# Mutating a minibinder against a bacterial acetyltransferase

The target is a bacterial acetyltransferase.

Target sequence: MDEVEIIKLSPDRWEEYRDLRLRSLKEDPEAFGILYEDAVKEDEIFWRKLLEIAEKEIDHWKFFAELNGKLVGIVSARITIPAGDGDTVKVQEVFVANEARGKGVGKKLMNYLFKEISKHPQFKKAKIKVFTSQKPAIGMYESVGAKIVDKIEESWPDGRTNETYVMEKALP

Starting binder sequence: SEKKKQEFFEIYKKLKKEILKELGIVKLDEDADIILDYEVDEFINKILKEDNVSNEEFAKLLKKLLRKFLEEYKEKYLGRR

Folding the sequences together gives this model.
């Protein structure tokens, strides 16, 4: 009974990626520092570029949850190029659409991501930043073995500052 | 060379910080940050294939690229606020 499949997305499917991202900003506007009204201005080149950057899975990863042919979730990760972040990879862009919640999709995305990153033995940790107010997300990250290791005050593009947990998952 | 690439990247980090502060941009969103790093990495690789570009010459060229990107970012996303 595999209702959800985790996939990579070809740059040719950039419209589906854009639509999922715009949806994430409408459903969880408090979870992201990017505004819906800014994201809707981006063009085909922008969305294709982000997918292209992640295609080779060397320093960027982007995976999607697909349910009945429709994207319902995303997870991304990256390192800072070219120097990297030591043995650490940064997890970003985590979202599960409302109709797919409560079915373990977030855990499936995160575990898939960790497995793919672990193919690169130099990476020992995944780092996740999450607002302290985002209780369901924090709970899901804990469920995949991430632990809170710090609390910081994070500045956002809109000028807000928010209390943010730094969470880390040890990679095998 | 790898050493020269690191020097150029350090120049990038310094100039980016200075121009962000000058323009009043508190923080780039994650997507813009990724795209900028990628474009600068491509630019550095291109410059490294050319003969003997000094750090000073690189900084001048890079400053133009960064100003174009960051001023367009500010105009598009922050100018209405």

Every structure and outcome here comes from computational prediction, and no binding has been measured.

## Mutant 1

With the starting binder as the reference, what follows from I to L at position 34 and K to L at position 76?

Predicted binding is essentially unchanged, so the reference stays. In the binder's second helix, L34 fits against target I53, H60 and R78 as isoleucine does. In the third helix, L76 still touches target K41 but gives up the hydrogen bonds to it and the salt bridge with target E42. Those polar links appear dispensable.

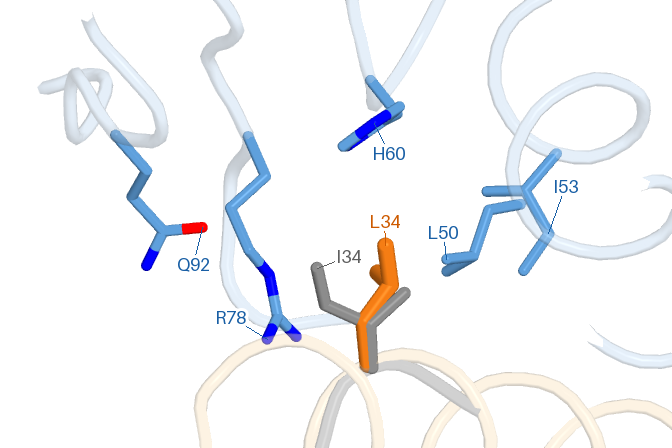
I to L at binder position 34, near target I53, H60 and R78, with the old side chain gray, the new one orange and target residues blue. Each close-up shows one of several predicted models, with close polar atoms joined by dashes; only those that persist from model to model count as bonds in the text.

## Mutant 2

How does the binder fare with L to M at position 28 and E to D at position 42?

The pair is expected neither to help nor to hurt, and is dropped. Binder loop residue 28 only grazes target P157 in either form. In the second helix, the shorter D42 loses the salt bridge that glutamate makes with target K49, suggesting that this bridge contributes little.

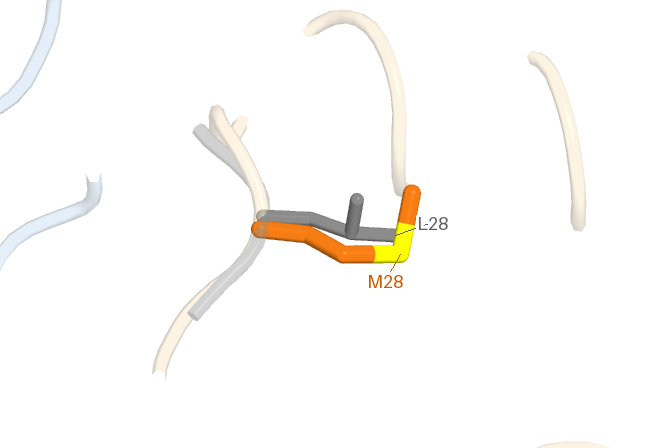
L to M at binder position 28, with no target residue close enough to draw.

## Mutant 3

What is the effect of L to A at position 28 with Y to N at position 73?

Predicted binding is reduced, and the reference stands. Both original residues merely brush target P157, so their direct contacts explain little. Nearby in the third helix, however, binder K76 stops packing against target K41, and binder Y77 loses target D38 and E42. The smaller side chains may let this helix shift, though neither mutation can be singled out.

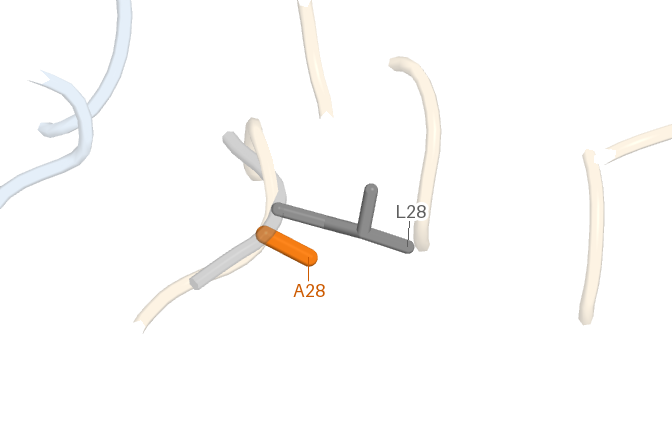
L to A at binder position 28, where no target residue lies near enough to be shown.

## Mutant 4

What happens with K to N at position 5 and D to V at position 37?

There is no real change in predicted binding, and neither mutation is kept. In the binder's first helix, N5 loses lysine's contact with target P82. In the second, uncharged V37 gives up a salt bridge with target R78 and packing against target I81. These contacts may be minor, or offset by new packing of binder I34 on target L50 and binder Y77 on target K41.

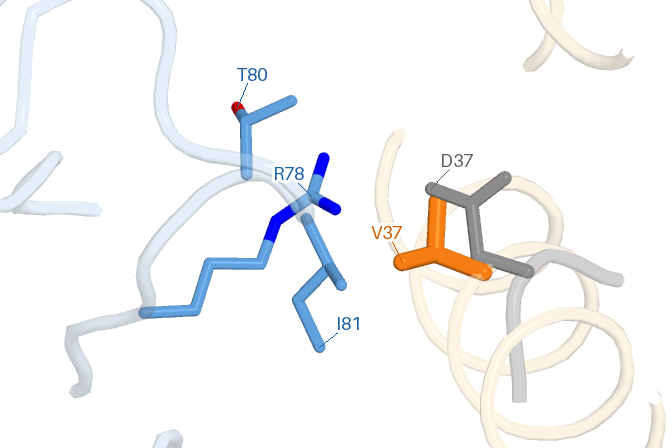
D to V at binder position 37, beside target R78, T80 and I81.

## Mutant 5

What comes of D to N at position 29 and A to M at position 32?

Predicted binding is improved, and this mutant becomes the reference. Binder loop residue 29 keeps its contact with target I34 while shedding a negative charge. In the second helix, A32 has no lasting contact, whereas M32 reaches target F46. Methionine's flexible, nonpolar side chain suits an aromatic ring, making this a plausible source of the gain, although the two mutations are not tested separately.

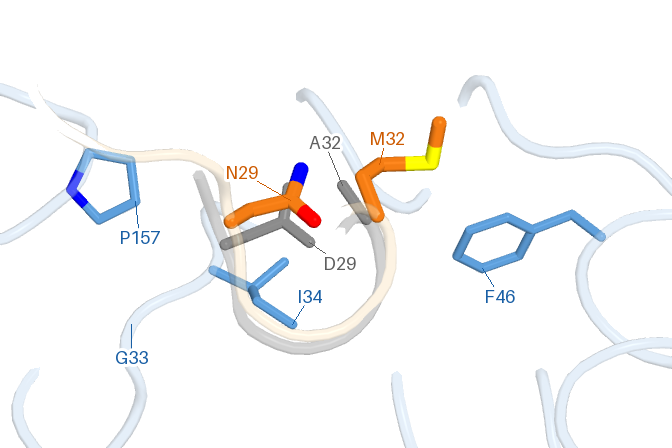
D to N at binder position 29 and A to M at position 32, with target G33, I34, F46 and P157.

## Mutant 6

Do E to T at position 30 and Y to V at position 73 make a difference?

Predicted binding stays about level, so the reference is retained. Binder E30, early in the second helix, only skims target G33 and Q92, and T30 adds just a faint touch on target R78. Binder V73 loses tyrosine's marginal contact with target P157. Neither position has much contact to lose.

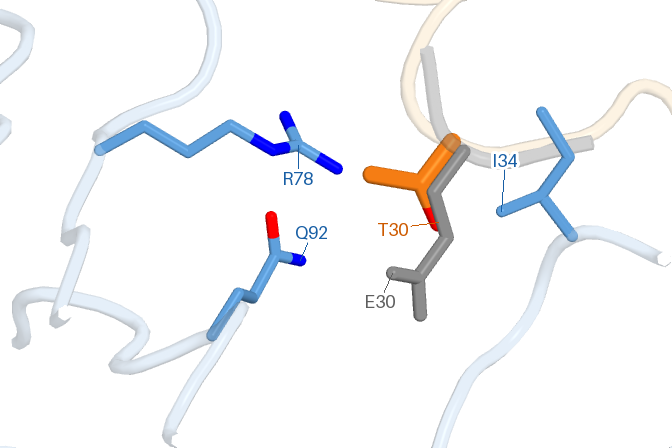
E to T at binder position 30, near target I34, R78 and Q92.

## Mutant 7

How about D to Y at position 37 together with Y to P at position 38?

Predicted binding is sharply reduced, and both mutations are discarded. Binder Y37 packs against target I79 and I81, which aspartate at most brushes in this reference. But binder P38 keeps only target I53, losing tyrosine's contacts with target D59 and I81, including a hydrogen bond to D59. Proline lacks a backbone NH and may distort the middle of the second helix, though the bulky Y37 could share the blame.

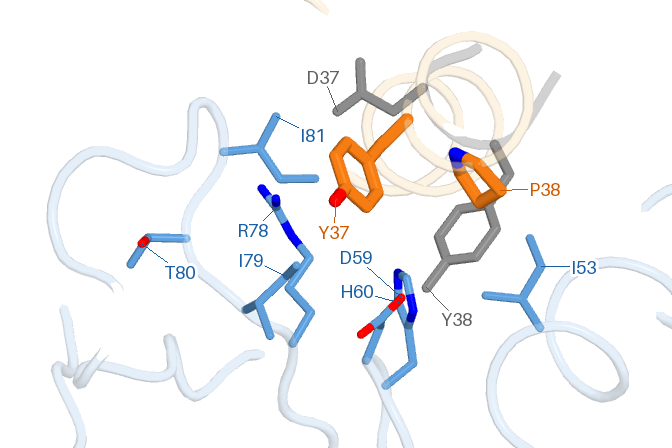
D to Y at binder position 37 and Y to P at position 38, among target I53, D59, I79 and I81.

## Mutant 8

What does K to F at position 76 do on its own?

It leaves predicted binding unchanged and is not carried forward. Binder F76 lies against target K41 and E42, without lysine's backbone hydrogen bond to the first or salt bridge to the second. A ring can rest on the carbon stretches of these charged side chains, which apparently serves as well.

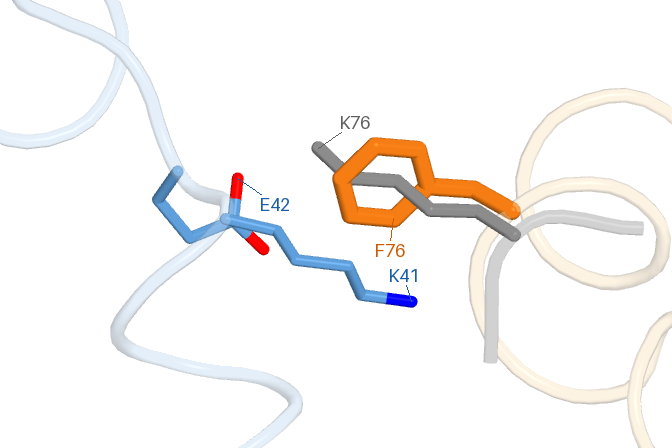
K to F at binder position 76, next to target K41 and E42.

## Mutant 9

What is the result of K to I at position 27?

No gain or loss in binding is predicted, and the reference holds. In the binder's loop, K27 forms a salt bridge with target E154 and a hydrogen bond to the backbone of target S155. Isoleucine can do neither, but settles against target W156 and P157. Nonpolar packing seems to be a fair exchange for the polar links.

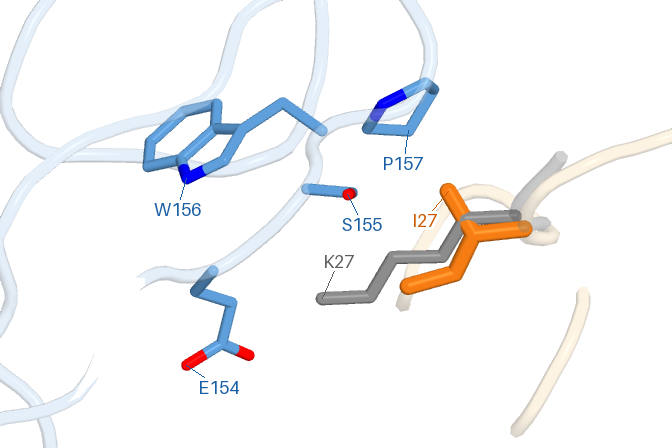
K to I at binder position 27, alongside target E154, S155, W156 and P157.

## Mutant 10

How does D to S at position 31 affect the binder?

Predicted binding is about the same, so aspartate stays. Binder D31, in the second helix, pairs with target R21 and touches target I34, F46 and L50. Serine keeps only F46 and L50. The salt bridge thus looks optional, at least when a small polar residue takes over.

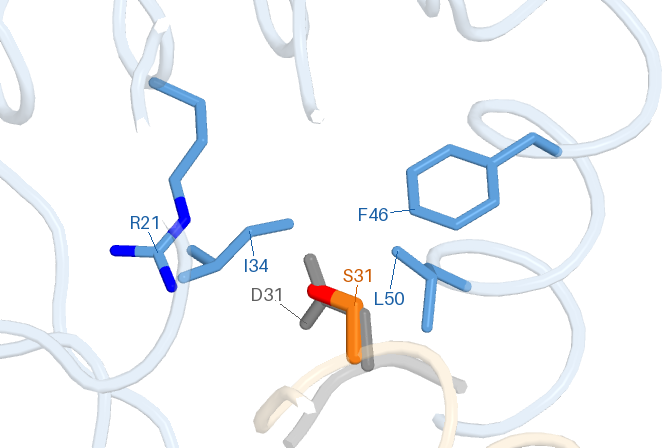
D to S at binder position 31, with target R21, I34, F46 and L50.

## Mutant 11

What follows from D to M at position 31 plus K to E at position 76?

This pair is expected to hurt binding greatly and is rejected. Binder M31 gains target W47 but loses the bridge to target R21. Binder E76 loses the packing on target K41 and the bridge to target E42, whose charge it now shares. Since mutants 8 and 10 tolerate losing each bridge separately, crowding at 31 or repulsion at 76 may be responsible, as may the combined losses.

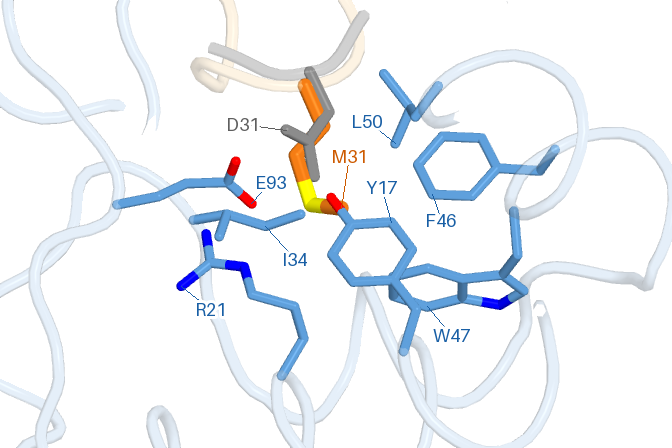
D to M at binder position 31, surrounded by target R21, I34, F46, W47 and L50.

## Mutant 12

What happens with I to L at position 34 and L to I at position 78?

The reference stays, as predicted binding is unchanged. Binder L34 keeps target H60 and R78 and adds target I53, while binder residue 78, in the third helix, makes no stable contact either way. As in mutant 1, leucine and isoleucine look interchangeable at 34.

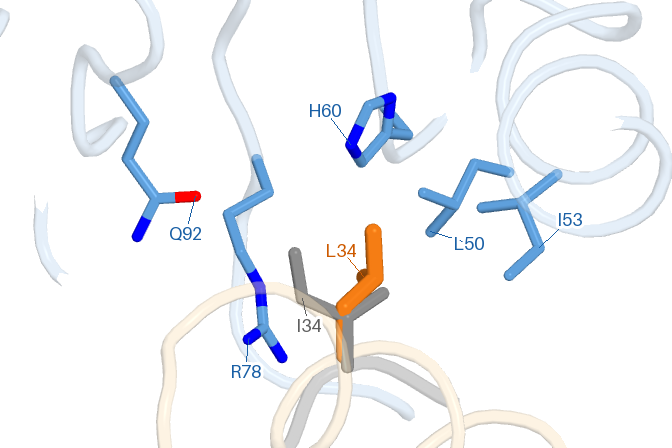
I to L at binder position 34, facing target I53, H60 and R78.

## Mutant 13

What is the effect of F to P at position 9?

The mutation is expected to help binding, and it enters the reference. In the binder's first helix, F9 lies against target I81 and P82, while P9 touches only P82. Contact with P82 also passes from binder K5 to binder Y12, and binder D33 gains a salt bridge with target R78. Proline may reposition the helix, but the contacts do not clearly explain the gain.

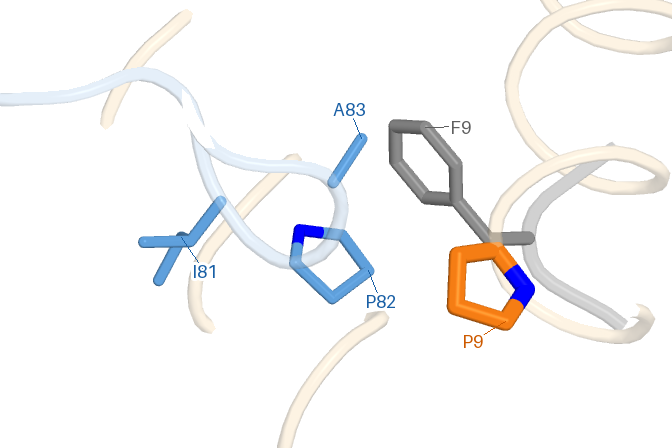
F to P at binder position 9, by target I81, P82 and A83.

## Mutant 14

Does I to V at position 34 alter the picture?

Predicted binding holds steady, and the mutation is set aside. Though one carbon smaller, binder V34 still meets target I53, H60 and R78. The site seems indifferent to the exact shape of a branched nonpolar side chain.

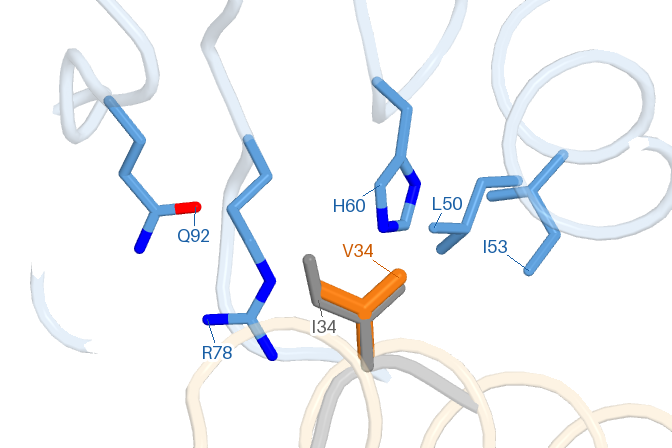
V in place of I at binder position 34, with target I53, H60 and R78.

## Mutant 15

How does the binder respond to Y to H at position 38?

Little changes in predicted binding, so tyrosine remains. In this reference, binder Y38 rests on target K49 and I53. Histidine keeps I53, trades K49 for target I81, and hydrogen-bonds to target D59. Unlike the proline of mutant 7, it preserves both an aromatic ring and a normal helical backbone, which may be why it is tolerated.

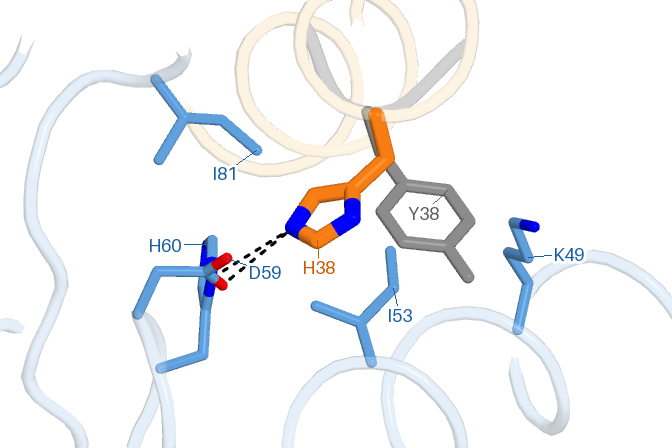
Y to H at binder position 38, near target K49, I53, D59 and I81.

## Mutant 16

What comes of D to F at position 31 with D to K at position 41?

Predicted binding is reduced despite added contacts, and neither mutation is adopted. Binder F31 reaches target W47 and presses against target R21 in place of the salt bridge. In the second helix, binder K41 keeps target I81 and gains a bridge to target D59. Together with mutants 10 and 11, this hints that position 31 tolerates large nonpolar residues poorly, though both appear only alongside a second mutation.

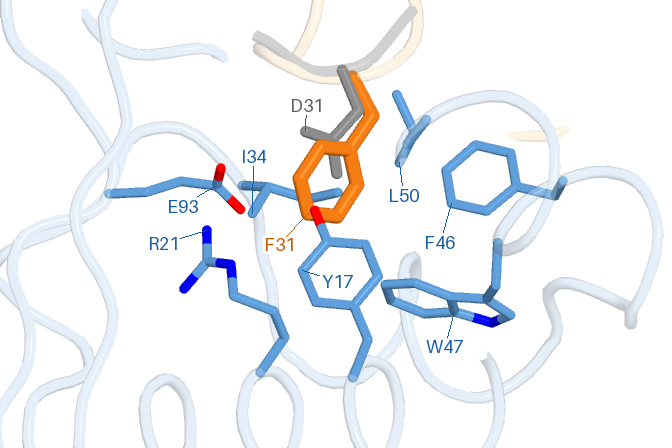
D to F at binder position 31, amid target R21, I34, F46, W47 and L50.

## Mutant 17

What results from P to E at position 9 and I to T at position 34?

Predicted binding is improved, making this mutant the reference. Binder E9 packs on both target I81 and P82 and hydrogen-bonds to the backbone of target A83. Binder T34 gives up target I53 and H60 but forms hydrogen bonds with target R78 and Q92. Threonine resembles the tolerated valine in shape, and its hydroxyl suits these polar neighbors. Either mutation, or both, could supply the gain.

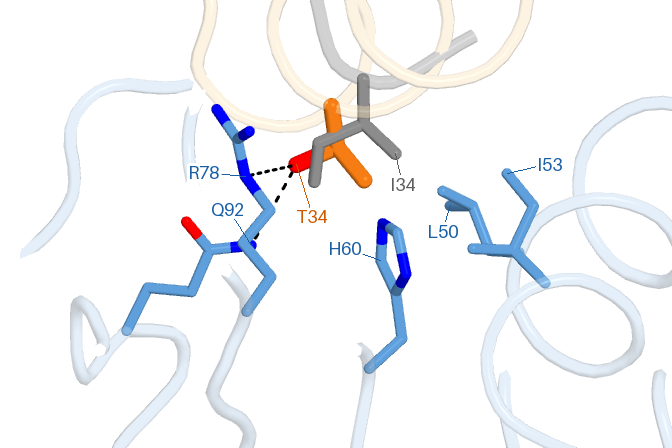
I to T at binder position 34, with target I53, H60, R78 and Q92.

## Mutant 18

What does M to Y at position 32 do?

It is expected to make no appreciable difference, so methionine is kept. Binder Y32 preserves the contact with target F46 and adds packing and a hydrogen bond with target E42. Covering F46 may be what counts here, and both side chains manage it.

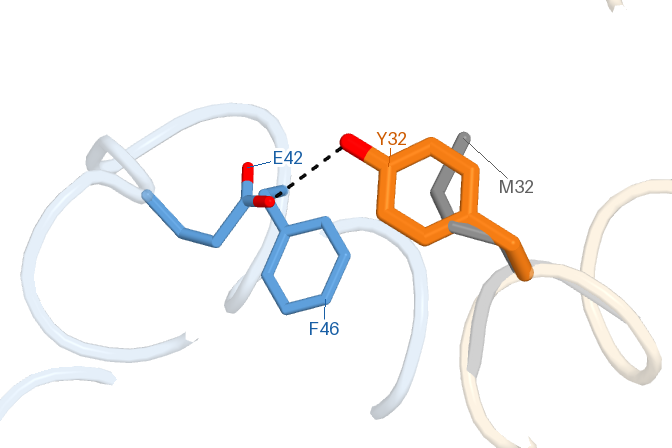
M to Y at binder position 32, beside target E42 and F46.

## What the predictions favor

The best design is mutant 17, whose predicted binding is greatly improved over the start and whose interface is modelled with confidence. It carries F to E at position 9 (by way of P), D to N at position 29, A to M at position 32 and I to T at position 34.

Final binder sequence: SEKKKQEFEEIYKKLKKEILKELGIVKLNEDMDTILDYEVDEFINKILKEDNVSNEEFAKLLKKLLRKFLEEYKEKYLGRR

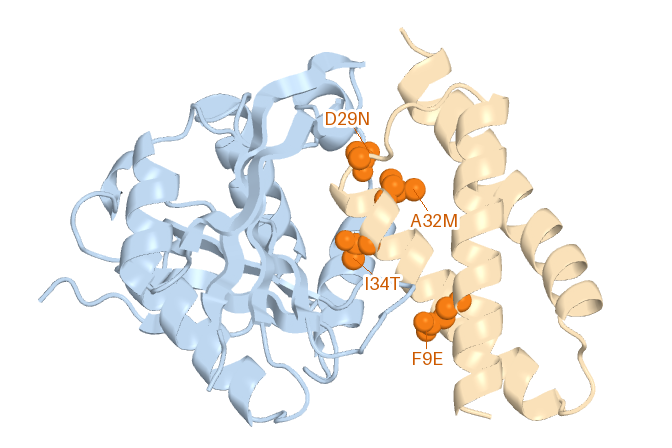
The whole final complex, with the target pale blue, the binder pale orange and side chains that differ from the start as orange spheres.

The binder's second helix carries most of the interface. The predictions favor a sizable residue such as M or Y at 32, covering target F46 beside binder I35, which also meets target L50. Position 31 suits a small polar residue, D or S, and position 38 a ring, Y or H, against target I53. Position 34 accepts I, L or V, while the best design uses T to hydrogen-bond with target R78 and Q92. Binder D33 and D37 also pair with target R78.

On the flanks, the favored design has E9 reaching the target's I81 to A83 loop and N29 against target I34 and P157. Positions 27 and 76 accept either lysine or nonpolar packing, and individual salt bridges often look expendable.

The predictions argue against proline at 38 with tyrosine at 37, bulky nonpolar residues at 31, a negative charge at 76 near target E42, and shrinking 28 and 73 together. Each of these warnings comes from paired mutations, so the individual causes remain uncertain.